Designing a small helical binder for a bacterial acyl carrier protein

One serine sets acyl carrier proteins apart: it sits in a conserved Asp-Ser-Leu motif and anchors the arm that carries growing acyl chains. Our target is a bacterial acyl carrier protein, and the binder is a 78-residue miniprotein aimed at the surface around that serine. Every structure and binding effect here is computed, and none has been measured.

Target sequence: MSDSFENEMRDLVSDITEVPADKLIPEADFIDDLDVDSLKAIEIVAAVEKKYRVVIPEEDIPKLRNLAEITSYVNKLRQN

Starting binder: SPRARFEELGLSEEDFRRVTRKAIRGARKLIRAAAAGEPVERSDARFFYNALESLVDYVPPRTARDMDLLMRLLEPLM

The serine is the target's Ser38, and the binder faces it and the surrounding helices mainly with its own second and third helices. Each variant makes a pair of substitutions in the best design so far, which at first is the starting binder.

1. Problem: Relative to the starting design, would G10F and F48R be expected to raise or lower binding? Solution: Neither; predicted binding is about the same, and the pair is not kept. In a binder loop, Phe10 reaches the target's Leu39, whereas glycine only grazed its Lys50. On the third helix, Arg48 retains phenylalanine's contact with the target's Pro62 and adds a hydrogen bond to the backbone of Glu58. Contacts lost near the binder's N-terminus may offset these gains.

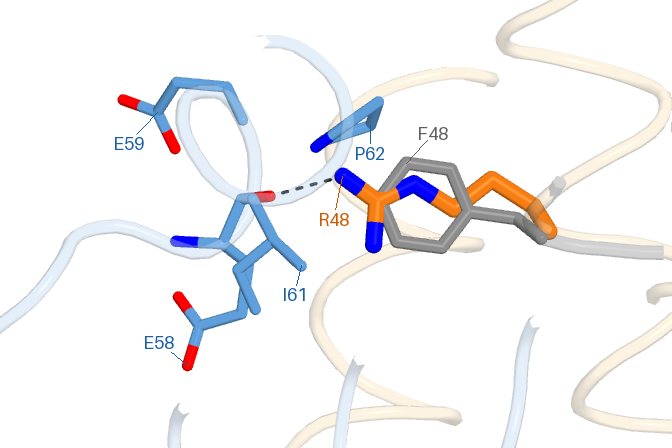
F48R beside the target's Glu58, Glu59, Ile61 and Pro62, with the old side chain in gray, the new one in orange and target residues in blue. Each close-up shows one of several predicted models, with close polar atoms joined by dashes; the description keeps to bonds found in a majority of the models.

2. Problem: A51Y with S54I: good idea or bad idea for binding? Solution: Bad idea; predicted affinity drops, and neither is kept. On the binder's third helix, Ala51 rests against the target's Ser38, while the much larger Tyr51 lies against Ile42 instead. Ile54 keeps serine's contact with the target's Leu39 and adds Ser38. Meanwhile, the binder's Phe47 loses the target's Ile31, so the added bulk may be disturbing the fit next door.

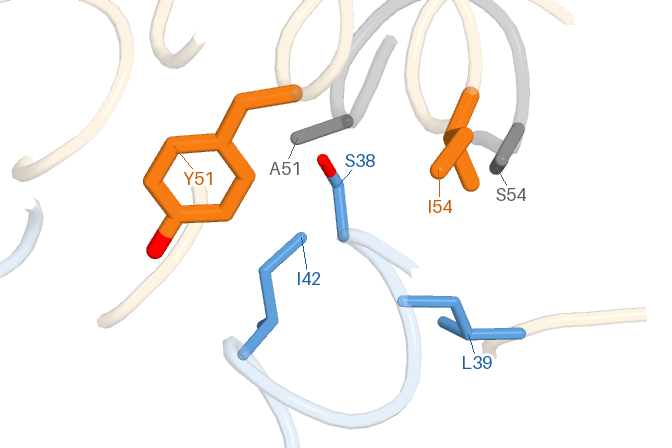
A51Y and S54I with the target's Ser38, Leu39 and Ile42.

3. Problem: If K22R and A23D were made on the second helix, would binding suffer? Solution: Yes, it is predicted to suffer, so both are dropped. The binder's Lys22 forms salt bridges with the target's Glu49 and Glu58. Arginine keeps the charge, but loses the Glu58 bridge and the contact with Val45. Asp23, like the alanine it replaces, hardly reaches the target's Ile42, and a carboxylate near that greasy side chain could carry its own cost.

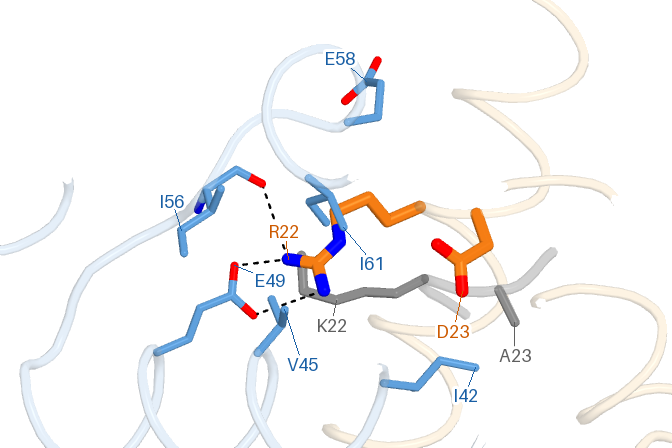
K22R and A23D among the target's Ile42, Val45, Glu49, Ile56, Glu58 and Ile61.

4. Problem: Is the combination of F47A and F48L harmful or helpful? Solution: Very harmful, according to the prediction, and it is discarded. The ring of the binder's Phe47 nestles among the target's Ile31, Ser38, Ala41, Ile42, Ile61 and Pro62. Alanine preserves only the backbone hydrogen bond to Ser38, and Leu48 has no lasting hold on the target. Emptying that largely hydrophobic pocket is the likely main cost, although both rings go at once.

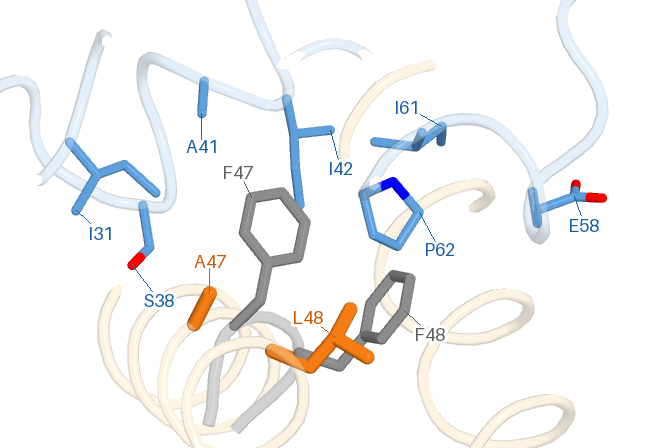
F47A and F48L facing the target's Ile31, Ser38, Ala41, Ile42, Glu58, Ile61 and Pro62.

5. Problem: Compared with the best design so far, would D15L and F47N be expected to raise or lower binding? Solution: Lower it sharply, most likely, so neither stays. This variant has no reliable modelled placement on the target, leaving only the old contacts to reason from. Leucine cannot make the salt bridge from the binder's Asp15 to the target's Lys50, and asparagine offers a small polar amide to the pocket that held a ring.

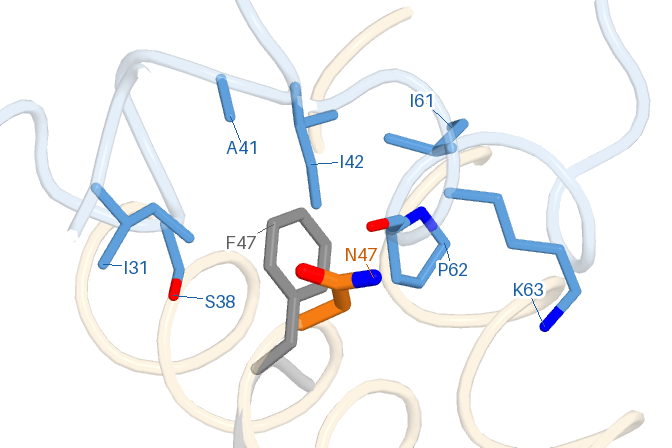
F47N, laid onto the earlier design's pose, near the target's Ile31, Ser38, Ala41, Ile42, Ile61 and Pro62.

6. Problem: R18Q with F47K: good idea or bad idea? Solution: Bad idea; predicted binding falls steeply, and the pair is set aside. Again, how the binder would sit is uncertain. On its second helix, Arg18 lies against the target's Ala46 and pairs with Glu49, a salt bridge that neutral glutamine cannot form. Lys47 would bring a charge into a mostly nonpolar pocket, which is probably costly.

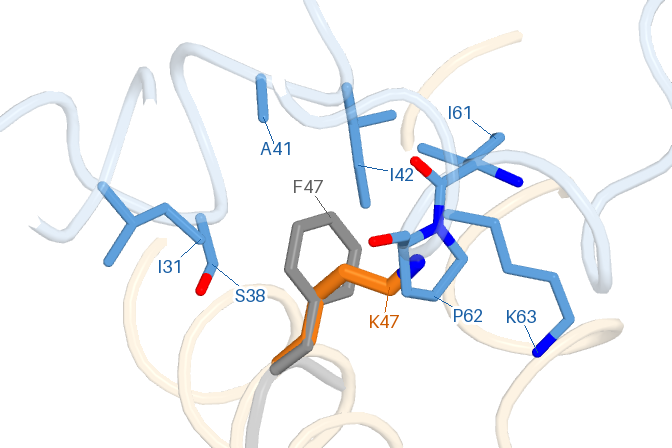
F47K, laid onto the earlier design's pose, near the target's Ile31, Ile42, Ile61, Pro62 and Lys63.

7. Problem: If D15S and L55A were made, would binding suffer? Solution: No, it is predicted to hold steady, and the best design so far stays as it is. Ser15 gives up the salt bridge to the target's Lys50, and Ala55 only brushes the Leu39 that leucine leaned on. The binder's Val19 picks up that target leucine, perhaps compensating. Asp15 seems dispensable here, which points toward F47N as the larger problem in variant 5.

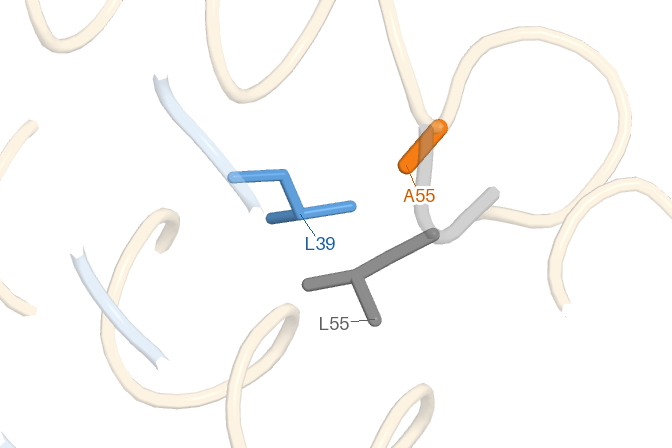
L55A next to the target's Leu39.

8. Problem: Is S12T together with F48M harmful or helpful? Solution: Harmful, the computation suggests, and neither is carried forward. Binder loop position 12 hardly meets the target's Lys50 as either serine or threonine, and Met48 touches the target's Pro62 as phenylalanine did. A flexible chain may cover proline less well than a flat ring, but these contacts do not really explain the drop.

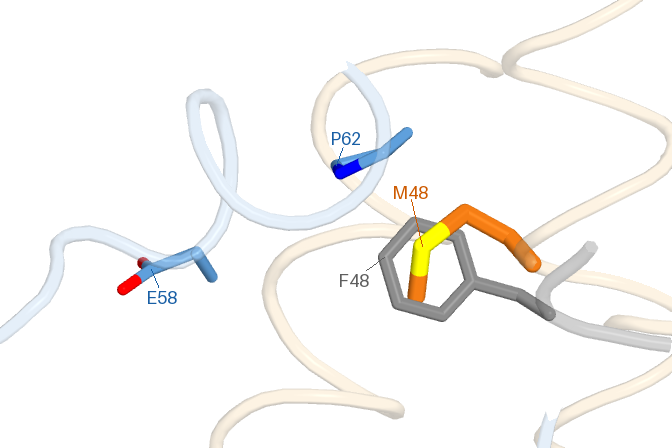
F48M beside the target's Glu58 and Pro62.

9. Problem: Relative to the best design so far, would K22Y and S54Q be expected to raise or lower binding? Solution: Lower it, most likely, so both are left behind. Tyr22 spreads over the target's Ile42 and Ala46 and hydrogen bonds to Glu49, but lysine's salt bridges to Glu49 and Glu58 are gone. Gln54 adds hydrogen bonds to the target's Asp37 and the backbone of Leu39. These neutral contacts may not repay the loss of a positive charge between glutamates.

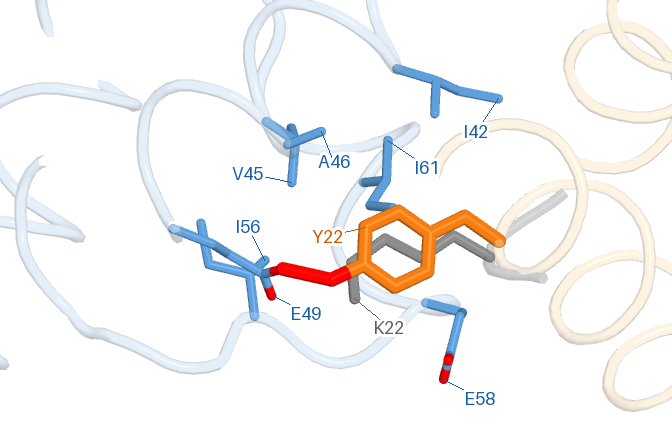
K22Y among the target's Ile42, Val45, Ala46, Glu49, Ile56, Glu58 and Ile61.

10. Problem: R25P with N50A: good idea or bad idea for binding? Solution: Good idea; predicted affinity rises, and this becomes the best design so far. On the second helix, Pro25 still touches the target's Glu58 but loses arginine's salt bridge. On the third, Ala50 only skims the target's Ser38, as asparagine did. Elsewhere, the binder's Leu9 and Leu11 gain the target's Leu39 and Glu43, respectively, hinting at a small repositioning. The substituted residues' own contacts do not explain the gain, and proline usually strains a helix.

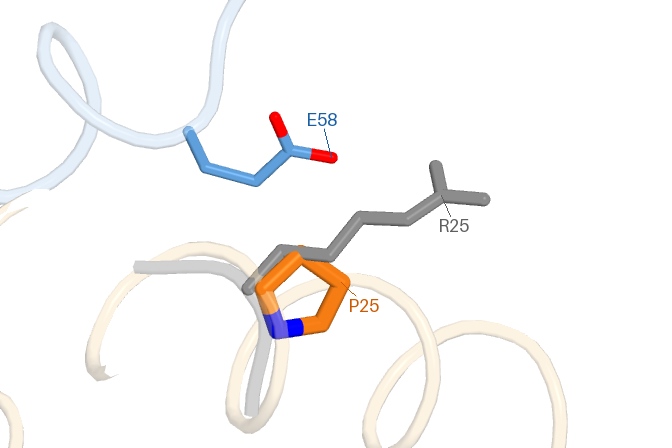
R25P next to the target's Glu58.

11. Problem: If P25E and F48W were made, would binding suffer? Solution: No, it is predicted to improve, and both join N50A in the best design so far. Where Phe48 touched only the target's Pro62, tryptophan's larger ring system also covers Ile42, Glu58 and Ile61. Glu25 stays against the target's Glu58 despite their like charges, and should suit a helix better than proline. The wider nonpolar contact is an appealing explanation, though either substitution could contribute.

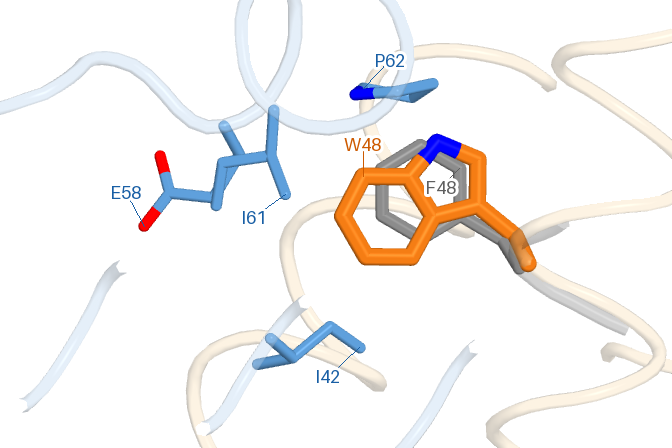
F48W with the target's Ile42, Glu58, Ile61 and Pro62.

12. Problem: Is pairing W48F with A51G harmful or helpful? Solution: Harmful, by prediction, so Trp48 and Ala51 remain. Phe48 retreats to the target's Pro62 alone, giving up Ile42, Glu58 and Ile61. Binder position 51 only grazes the target's Ser38, Leu39 and Ile42 with either residue. The result fits a useful role for tryptophan, but glycine could also be loosening the third helix.

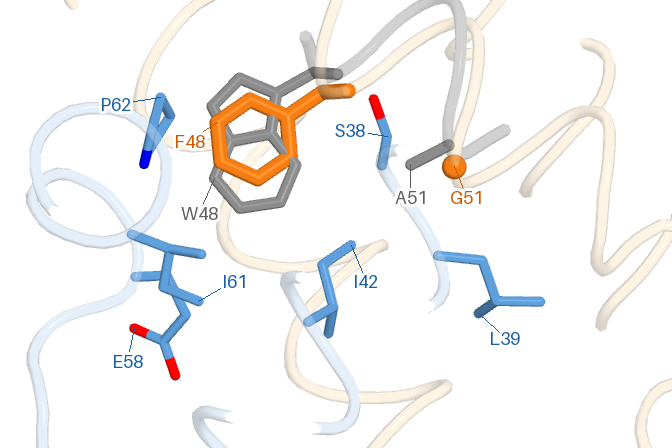
W48F and A51G facing the target's Ser38, Leu39, Ile42, Glu58, Ile61 and Pro62.

13. Problem: Against the best design so far, would A51H and L55I be expected to raise or lower binding? Solution: Lower it a great deal, most likely, and the pair is rejected. His51 presses on the target's Leu39 and Ile42 and gains a backbone hydrogen bond to Ser38, while Ile55 slips almost clear of Leu39. The binder's Leu9, Leu11 and Glu14 all lose target contacts. As with tyrosine, a ring at position 51 may force the binder to sit differently.

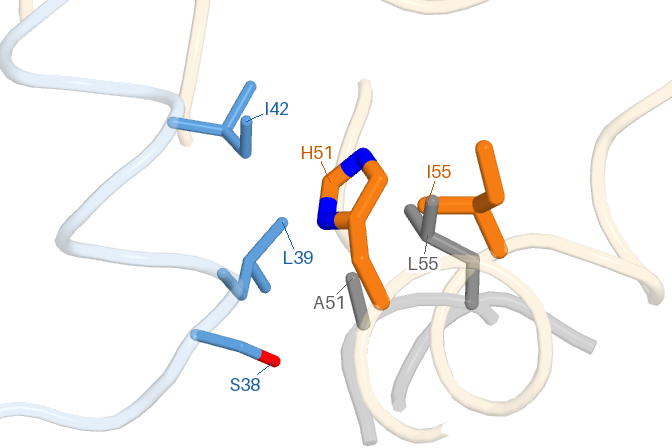
A51H and L55I beside the target's Ser38, Leu39 and Ile42.

14. Problem: K22H with G26H: good idea or bad idea? Solution: Bad idea; predicted binding drops heavily, and neither is adopted. No trustworthy bound arrangement emerges, so the new contacts are unknown. Histidine is shorter than lysine and mostly uncharged, making it an unlikely stand-in between the target's Glu49 and Glu58. A helical turn along, His26 adds bulk where glycine just brushed the target's Glu58.

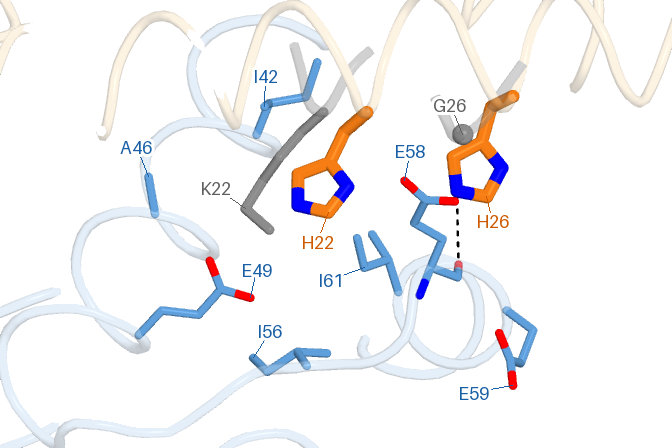
K22H and G26H near the target's Ile42, Ala46, Glu49, Glu58, Glu59 and Ile61.

15. Problem: If L9F and S54I were made, would binding suffer? Solution: No, it is expected to stay about level, and the pair is not taken up. On the binder's first helix, Phe9 meets the target's Leu39 just as leucine did. Ile54 keeps that same contact and adds the target's Asp37, while salt bridges from the binder's Glu14 and Lys22 to the target's Lys50 and Glu58 lapse. Tolerance of S54I here casts suspicion on A51Y in variant 2, although the backgrounds differ.

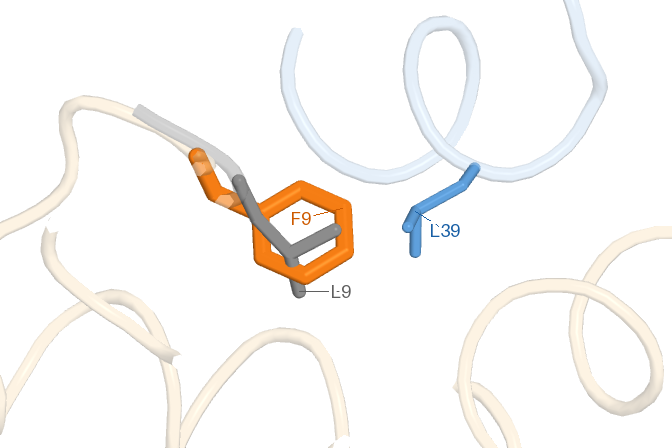
L9F against the target's Leu39.

16. Problem: Is A23E combined with E25A harmful or helpful? Solution: Strongly harmful, as modelled, so both are dropped. Glu23 pushes against the target's Ile42, which alanine scarcely reached, while Ala25 keeps the contact with its Glu58. Placing a carboxylate on a hydrophobic surface is the likelier cost, echoing A23D, though neither acid is tested alone. The binder's Leu9, Leu11 and Glu14 also lose their contacts.

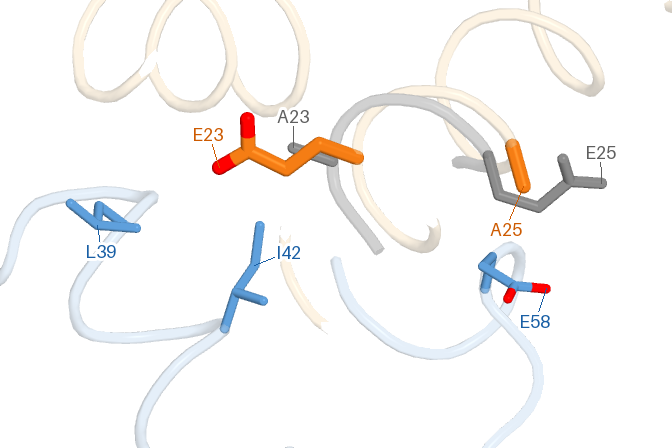
E25A and A23E with the target's Leu39, Ile42 and Glu58.

17. Problem: Relative to the best design so far, would F47M and L55I be expected to raise or lower binding? Solution: Lower it, most likely, and neither is kept. Met47 retains the backbone hydrogen bond to the target's Ser38 and touches Ile42 and Pro62, but no longer packs against Ile31, Ser38, Ala41 or Ile61. Ile55 still rests on the target's Leu39. Methionine is suitably nonpolar, yet it seems to fill the pocket less completely than a ring.

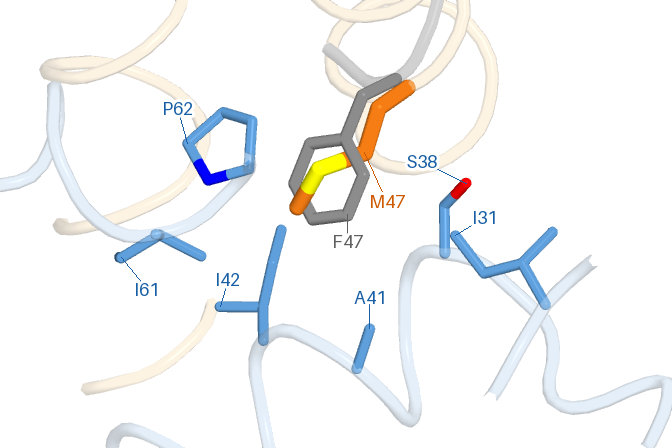
F47M among the target's Ile31, Ser38, Ala41, Ile42, Ile61 and Pro62.

18. Problem: K22N with W48Y: good idea or bad idea for binding? Solution: Bad idea; predicted affinity falls a long way, and the pair is discarded. Short, neutral Asn22 touches only the target's Ile61 and forfeits the salt bridges to Glu49 and Glu58. Tyr48 holds the target's Ile42 and Pro62 and hydrogen bonds to the Glu58 backbone, but lets go of Ile61. Lost charge pairing and a smaller ring could both matter.

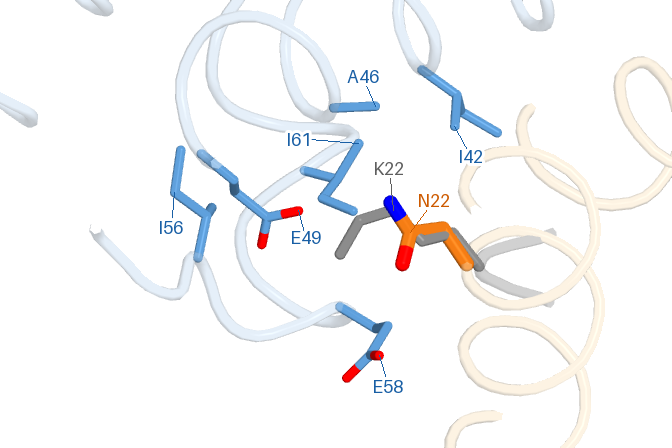
K22N near the target's Ile42, Ala46, Glu49, Ile56, Glu58 and Ile61.

19. Problem: If L11F and E14F were made, would binding suffer? Solution: No, the prediction is roughly unchanged, and the best design so far stands. In the binder's loop, Phe11 keeps leucine's contact with the target's Glu43 and adds Leu39, which the binder's Leu9 releases. On the second helix, Phe14 loses glutamate's salt bridge to the target's Lys50 and finds no stable partner. That bridge appears expendable, unless the new packing masks its loss.

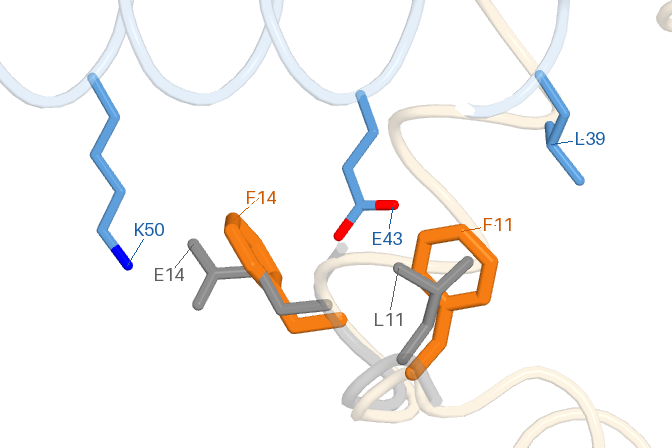
L11F and E14F with the target's Leu39, Glu43 and Lys50.

The best design overall is variant 11, which differs from the start by R25E, F48W and N50A. It is predicted to bind far better than the starting binder, with a confidently modelled interface.

Final binder: SPRARFEELGLSEEDFRRVTRKAIEGARKLIRAAAAGEPVERSDARFWYAALESLVDYVPPRTARDMDLLMRLLEPLM

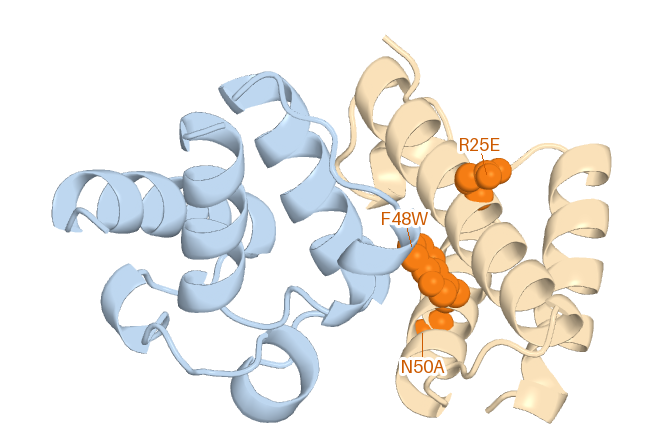
The final complex, with the target in pale blue, the binder in pale orange and the side chains that differ from the start as orange spheres.

So what does this target want? Substitutions always come in pairs here, so each preference is an inference. Above all, the predictions favor neighboring aromatic rings on the binder's third helix: Phe47 in the pocket lined by the target's Ile31, Ser38, Ala41, Ile42, Ile61 and Pro62, and Trp48 across its Ile42, Glu58, Ile61 and Pro62. On the second helix, they favor Lys22 between the target's Glu49 and Glu58, a role in which even arginine appears to fall short.

Around that core, the favored design pairs Arg18 with the target's Glu49, Lys29 with its Glu58 and Glu59, and Asp44 with its Lys63, though the last two pairings are never tested directly. It also carries Glu25 and Ala50, whose separate contributions are unresolved. The binder's contacts with the target's Leu39 and Lys50 look more forgiving.

The predictions favor keeping alanine at binder positions 23 and 51. They argue against acids at 23, rings or glycine at 51, neutral residues at 22, and small, polar or charged side chains at 47.